Researcher: The target is a nitroreductase domain-containing protein from Epsilonproteobacteria: MEDKFLAAMQRRFACKRFLQKSIPQEDFDVILEYARLSPSSFGMEPWRLLVITDQKIKEELQPLCWNQKQITTCSHLVVIKADRAVVQDKEYIAKMFARRGLSPEATRAYIDRYFAFLQKQDIDCWVQKQCYIAAANMMTGAAYRGIDSCPIEGFEKEKVEEYLQPHNQSVALMVAFGYCAMERPPKKRLQRDEIVEFR

The starting nanobody, numbered sequentially along its chain, is: QVQLVESGGGLVRPGGSLRLSCAASGSISSMLVIGWYRQAPGKQRELVARIDSDGETAYADSVKGRFTISRDNAKNAVYLQMNSLKPEDTAVYYCNAEVLSRSYKEYWGQGTQVTVSS

Computed backbone of the complex, before any changes:
């Protein structure tokens, strides 16, 4: 039986240099949809995507991203931001839980459980974890469509945030998208029994 | 299993033209991406041109305006028209096909030599 999802995971790799070919907007909108449909803890969806196509902005960011060439050669640079404020905002939380169609009494009970959960979390860490779920779906979905990507953590976080002024949000990671100019390397992974334990 | 066989390479003077062909043993209509790569002596293999199933093409900057990739699904063939050839285009040219089905598979041809010299 065909497993096109597994094939996409096998195709995806971290491309370090892209061709100067723009991804058609129709195709990139689908990649954005993959992010939008990603799961998150309690359905809070704390990711906010800044999509950069302007070459001057990419050129100004590259020195802040350890001079990585994928920053300026990609078609679309996505800055995935984490919003810790909205996940603590009562109006936002009420809106997100209202989607479940429960009684006001049940909704209040869920909200109380949610706040009890938050009190036990490092909120900055928790919201950034969710962003990586969206990033993974975007990268695999792009590979499914013959589009290449590179996840990027190599950046001066404070300087990037000073430059972008992200409205009290933090930069979780970046992902570059485009058509890779480089040959795919072989996939290198630990054996399954090195990472999986059954109990 | 897909076999790719390149042809059309050879020796040509600067400014000349060559047309490379890549014949596939299977249907190319379902392939995700088909492309041409080249490898000059002592260099890494690099993408020259690619074409996807929707007909979208992309080219390396060094060949834009001079090279044209095309495909003929009925003949299961992909072509690279190379015009205004330069000595820097000297390399072994490889056809590559990406298939995304039961698993991800890349297929490579054996390569064809293109030499541009006076």
């Amino acid at each position: 039986m065909e497993d096109k999802f597994l094939a996409a995971m096998q195709r995806r790799f971290a491309c370090k240099r892209f061709l100067q070919k723009s991804i058609p907007q129709e195709d990139f909108d689908v990649i954005l949809e993959y992010a939008r449909l990603s799961p998150s803890s309690f359905g809070m969806e704390p990711w906010r995507l800044l999509v950069i196509t302007d070459q001057k902005i990419k050129e100004e960011l590259q020195p802040l991203c350890w001079n990585q060439k994928q920053i300026t050669t990609c078609s679309h640079l996505v800055v995935i931001k984490a919003d810790r404020a909205v996940v603590q905002d009562k109006e936002y939380i009420a809106k997100m839980f209202a989607r479940r169609g429960l009684s006001p009494e049940a909704t209040r009970a869920y909200i109380d459980r949610y706040f009890a959960f938050l009190q036990k979390q490092d909120i900055d860490c928790w919201v950034q974890k969710q962003c990586y779920i969206a990033a993974a779906n975007m990268m695999t979905g792009a590979a499914y469509r013959g589009i290449d990507s590179c996840p990027i953590e190599g950046f001066e976080k404070e300087k990037v945030e000073e430059y972008l002024q992200p409205h009290n949000q933090s930069v979780a990671l970046m992902v570059a998208f485009g058509y890779c100019a480089m040959e795919r390397p072989p996939k290198k992974r630990l054996q399954r029994d090195e990472i999986v334990e059954f109990r | 299993q897909v076999q790719l066989v390149e042809s059309g390479g050879g020796l040509v003077r600067p400014g000349g033209s060559l047309r490379l062909s890549c014949a596939a043993s299977g249907s190319i209509s379902s392939m995700l991406v088909i492309g041409w790569y080249r490898q000059a002596p002592g260099k890494q293999r690099e993408l020259v041109a690619r074409i996807d199933s929707d007909g979208e093409t992309a080219y390396a900057d060094s060949v834009k305006g001079r090279f044209t990739i095309s495909r003929d699904n009925a003949k299961n063939a992909v072509y690279l028209q190379m015009n205004s050839l330069k000595p820097e285009d000297t390399a072994v040219y490889y056809c590559n096909a990406e298939v995304l089905s039961r698993s991800y598979k890349e297929y490579w041809g054996q390569g064809t030599q293109v030499t541009v010299s006076s």

Modeller: All structures and binding effects here are computed predictions, untested by experiment.

Researcher: What do the binder changes D54->G in CDR2 and R102->S in CDR3 do to predicted binding?

Modeller: Improvement. Position 54 has no stable target contact either way, and serine 102 rests against target E2 as arginine does, so the contacts don't explain the gain. Both changes enter the parent sequence, on which variants are built.

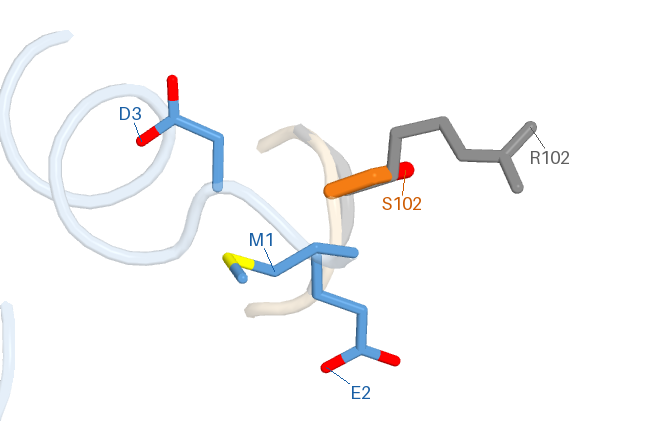
R102->S beside target M1, E2 and D3, with the old side chain gray, the new one orange and target residues blue. Throughout, dashed lines are the polar contacts of just the one model drawn; a bond that most other predictions lack is treated as absent in the text.

Researcher: Which way does predicted affinity move with E56->L in CDR2 and S101->K in CDR3?

Modeller: Sharply downward. Leucine keeps glutamate's contact with target P24 and reaches Y179, but loses the salt bridge to K21. Lysine 101 stays against target E2 and adds a backbone hydrogen bond to K4, while framework contacts with target E183 and A181 disappear. The losses probably outweigh the gains.

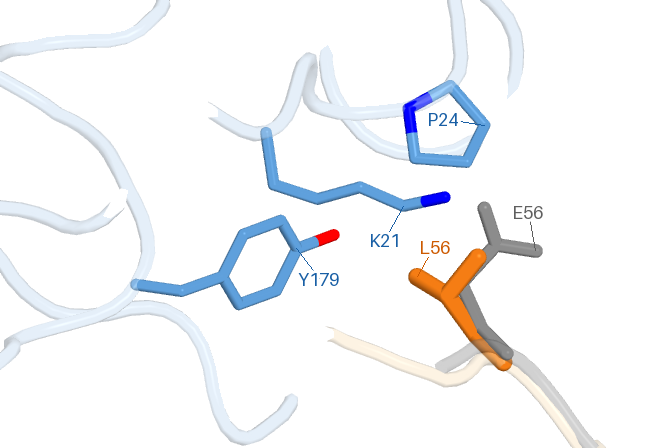
E56->L beside target K21, P24 and Y179.

Researcher: Give me a call on T57->D and A58->Y in CDR2: keep, cut or indifferent?

Modeller: Cut; predicted binding is much worse, and the nanobody cannot be reliably placed. In the parent sequence, T57's backbone hydrogen-bonds to target K21, and A58 lies against that lysine. Tyrosine may be too bulky there, though aspartate could contribute.

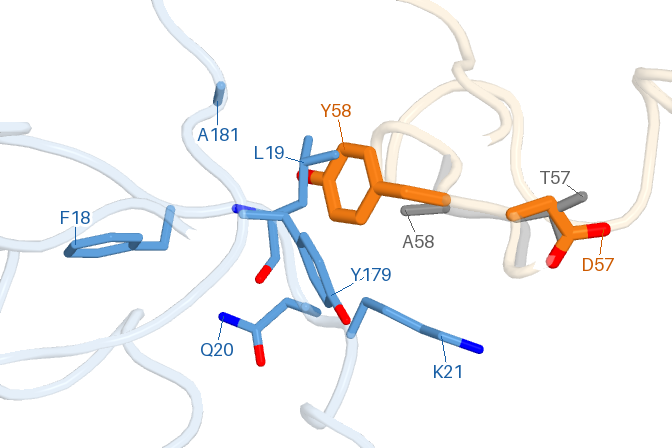
T57->D and A58->Y overlaid on the parent pose, near target L19, Q20, K21 and Y179.

Researcher: Briefly, what is the binding consequence of Y59->K in CDR2 with S102->T?

Modeller: A predicted decline. Tyrosine and lysine at 59 both just graze target L19, and threonine keeps serine's contact with target E2. The contacts offer no clear cause.

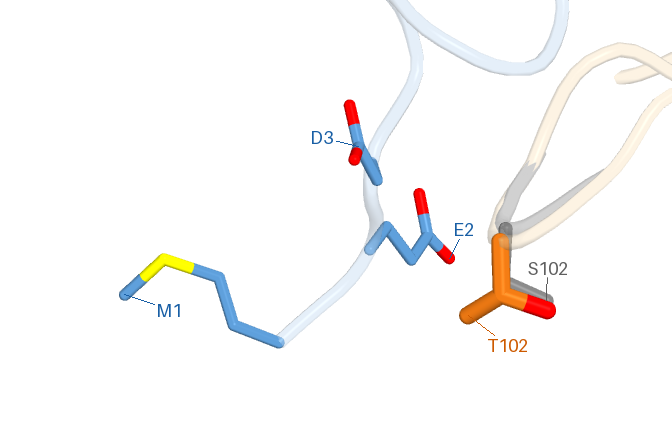
S102->T beside target M1, E2 and D3.

Researcher: Where does affinity go with A58->Y and S102->R?

Modeller: Far downward in the prediction, with no dependable binding pose. The parent's A58 touches target K21, and its S102 touches target E2. Arginine 102 is compatible with the starting design's pose, so suspicion falls on crowding by tyrosine 58.

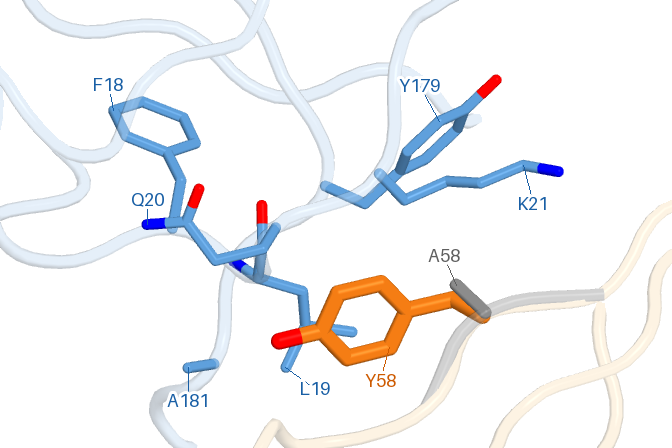
A58->Y overlaid on the parent pose, near target L19, K21, Y179 and A181.

Researcher: Keep, cut or indifferent for R50->N in CDR2 and L100->W in CDR3?

Modeller: Cut; expected binding falls steeply, and no convincing complex emerges. Although near the like-charged target R11, the parent's R50 hydrogen-bonds to target G146's backbone and leans on Y179. Its L100 nestles against target K4, A7 and Y144. Asparagine may be too short, tryptophan too large, or both.

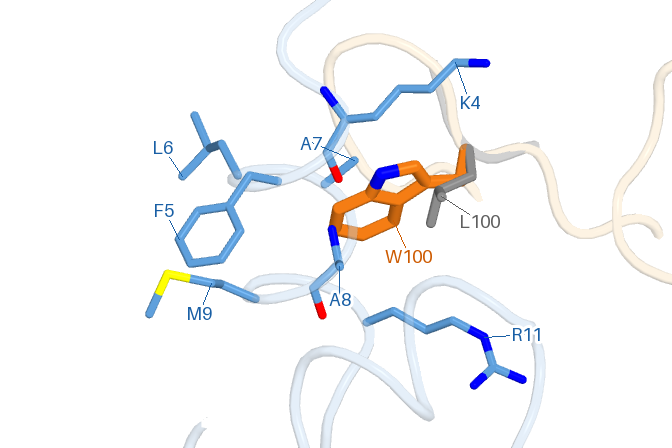
L100->W overlaid on the parent pose, near target K4, A7, A8 and R11.

Researcher: A verdict on the predicted effect of Y59->H with L100->M?

Modeller: None. Position 59 still only brushes target L19. Methionine keeps target A7 and Y144 while trading K4 for A8, suggesting that a flexible hydrophobic side chain can replace leucine. The parent sequence stays as it is.

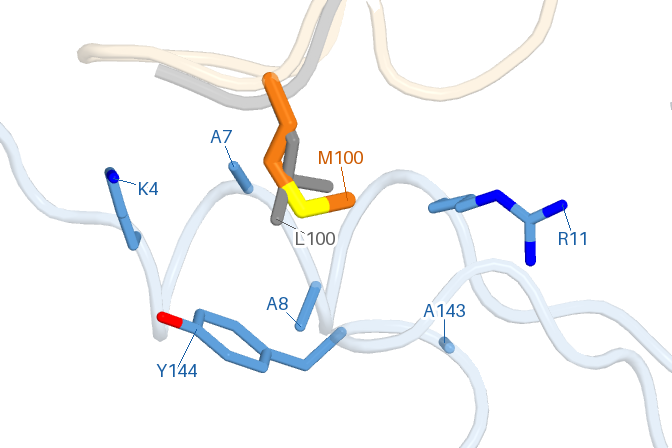
L100->M among target K4, A7, A8 and Y144.

Researcher: Which direction does predicted affinity take with Y104->F and E106->Q in CDR3?

Modeller: Upward. Phenylalanine retains tyrosine's packing against target A7, Q10, R11 and R184, plus the backbone hydrogen bond to Q10, so the hydroxyl looks dispensable. Glutamine 106 settles against target R184, which glutamate only skims. That may help, but neither change is tried alone. Both join the parent sequence.

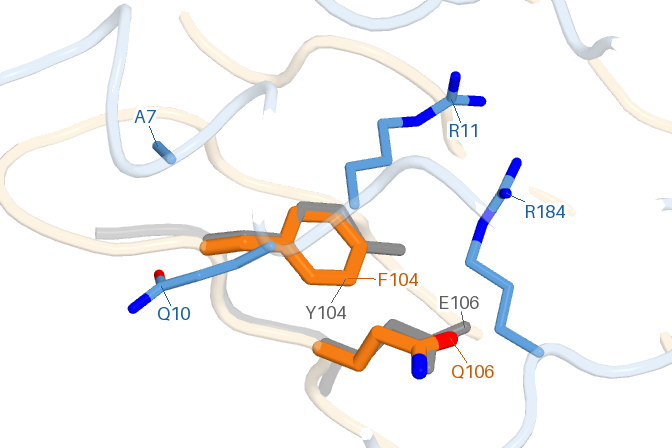
Y104->F and E106->Q with target A7, Q10, R11 and R184.

Researcher: What is your call on A58->D with Y59->M?

Modeller: Cut; modelled binding is far weaker. Aspartate touches target L19 and turns alanine's K21 contact into a salt bridge, while position 59 remains marginal. Other contacts appear, but binder R50 loses target G146 and Y179 and approaches the positive R184, and binder L32 also loses target G146. The new salt bridge seems not to repay that rearrangement.

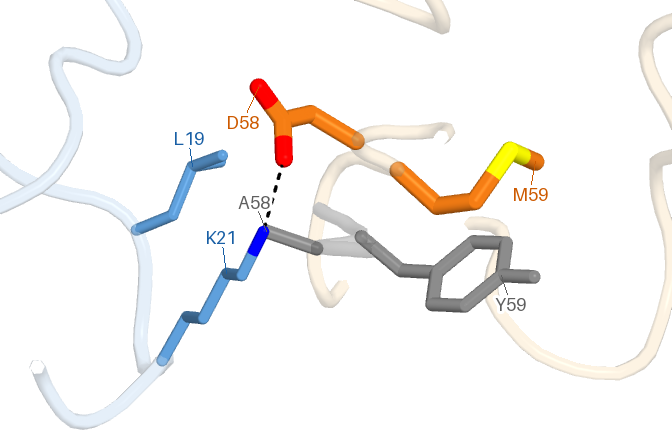
A58->D and Y59->M beside target L19 and K21.

Researcher: Sum up the effect of V33->F in CDR1 with L100->I.

Modeller: A large predicted decline. Phenylalanine presses on target G146, which valine hardly reaches, while binder L32 and R50 lose it, and R50 also leaves target Y179. Isoleucine keeps target A7 but drops Y144. Despite gains elsewhere, the ring may displace its neighbours, or isoleucine's branching may fit poorly.

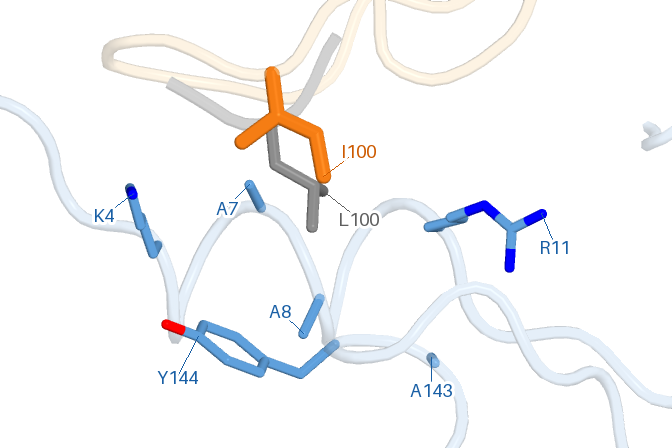
L100->I near target A7, A8, R11 and Y144.

Researcher: Which way does affinity shift with A58->V and, in CDR3, E98->R?

Modeller: Steeply downward by prediction, with no trustworthy placement. The parent's E98 forms salt bridges with target R11 and R184, so arginine probably replaces attraction with repulsion. Valine also adds bulk where alanine meets target K21.

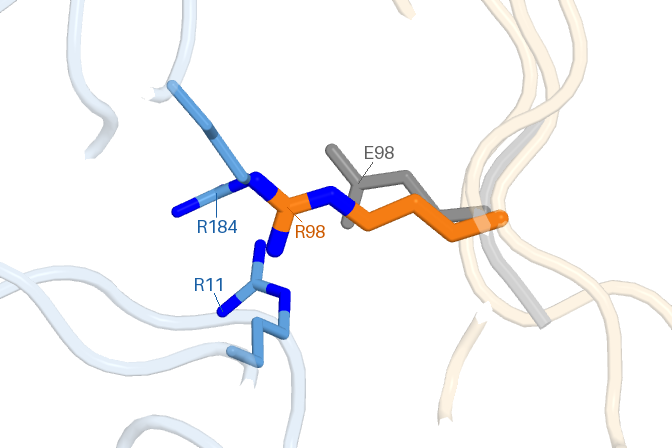
E98->R overlaid on the parent pose, beside target R11 and R184.

Researcher: Y59->M with E98->W: keep, cut or indifferent?

Modeller: Cut; computed binding is much poorer, and the pose is unresolved. Binder Y59 scarcely meets target L19, so the likelier cause is a large neutral ring replacing the charge that pairs with target R11 and R184. Methionine's share is unknown.

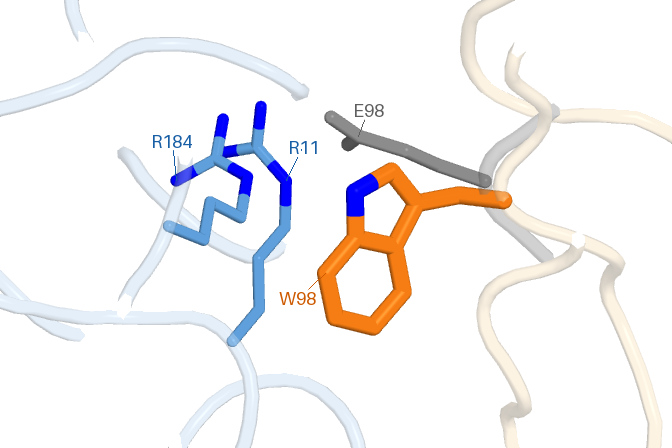
E98->W overlaid on the parent pose, beside target R11 and R184.

Researcher: In brief, what follows from L32->E in CDR1 with E56->F?

Modeller: A large decline in predicted binding. Glutamate 32 gives up leucine's packing against target R11 and G146, merely grazing K4. Phenylalanine 56 touches target K21, P24 and Y179 but cannot form glutamate's salt bridge. New bridges from binder E46 and R50 to target R17 and D148, respectively, apparently don't compensate.

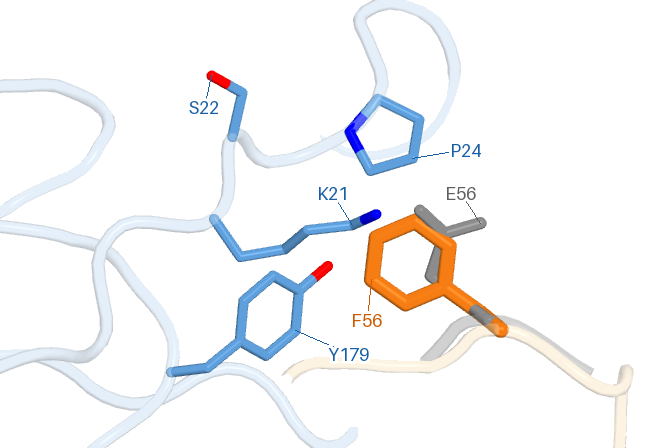
E56->F beside target K21, P24 and Y179.

Researcher: Where does predicted affinity head with E56->Y and E98->Q?

Modeller: Far downward, without a reliable pose. The changes remove the charges that pair with target K21 and with target R11 and R184. Glutamine nearly matches glutamate's shape, hinting that charge matters, although tyrosine 56 could account for the drop.

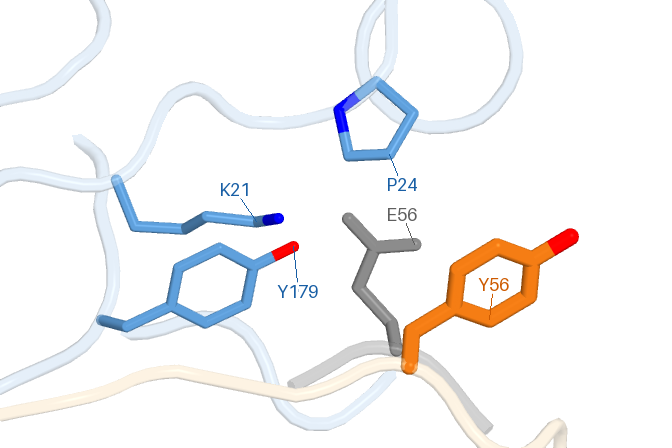
E56->Y overlaid on the parent pose, near target K21, P24 and Y179.

Researcher: Your call on E56->V with L100->S?

Modeller: Cut; expected binding worsens greatly, and the arrangement is uncertain. Valine cannot form the salt bridge to target K21, and small, polar serine probably cannot replace leucine against target A7 and Y144.

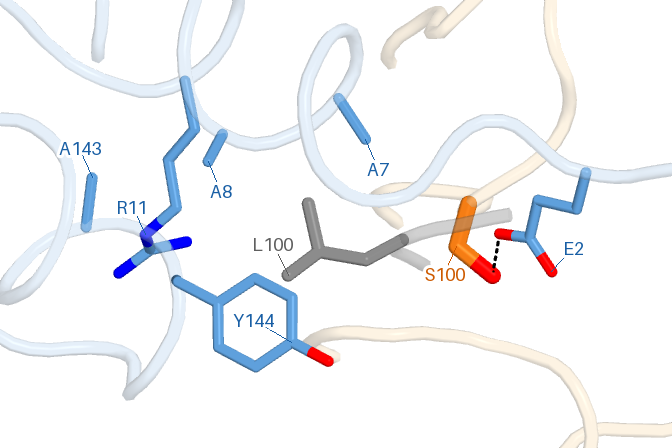
L100->S near target A7, A8, R11 and Y144.

Researcher: Which design comes out best?

Modeller: The one carrying D54->G, R102->S, Y104->F and E106->Q. It is predicted to bind far better than the start, with moderate confidence in its interface: QVQLVESGGGLVRPGGSLRLSCAASGSISSMLVIGWYRQAPGKQRELVARIDSGGETAYADSVKGRFTISRDNAKNAVYLQMNSLKPEDTAVYYCNAEVLSSSFKQYWGQGTQVTVSS

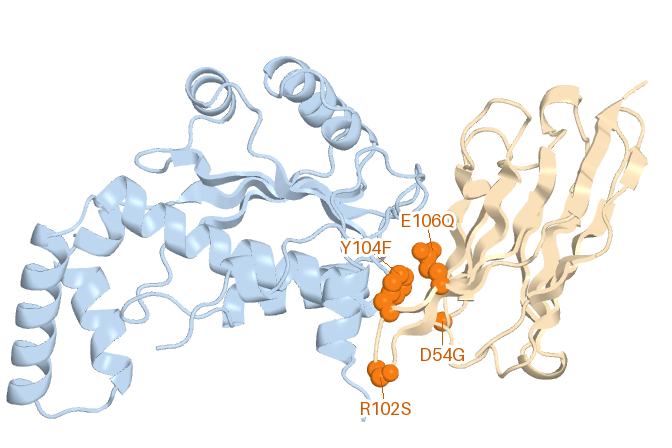
The final complex, with the target pale blue, the binder pale orange and side chains that differ from the start as orange spheres.

Researcher: What does this target want from a binder?

Modeller: The predictions favor glutamates at binder 56 and 98, facing target K21 and the R11/R184 pair. They also favor fitted hydrophobic side chains: leucine 32 against target R11 and G146, leucine or methionine 100 against target A7 and Y144, and phenylalanine 104, which shares target R184 with glutamine 106.

The best model retains binder R50 against target G146 and Y179, framework Y37, R45 and W108 around target E183, and framework L47 against target L19 and A181. Because changes come in pairs, individual preferences are inferences. Still, the predictions argue against removing either acid, enlarging binder A58 or V33, or gaining new contacts at the expense of these.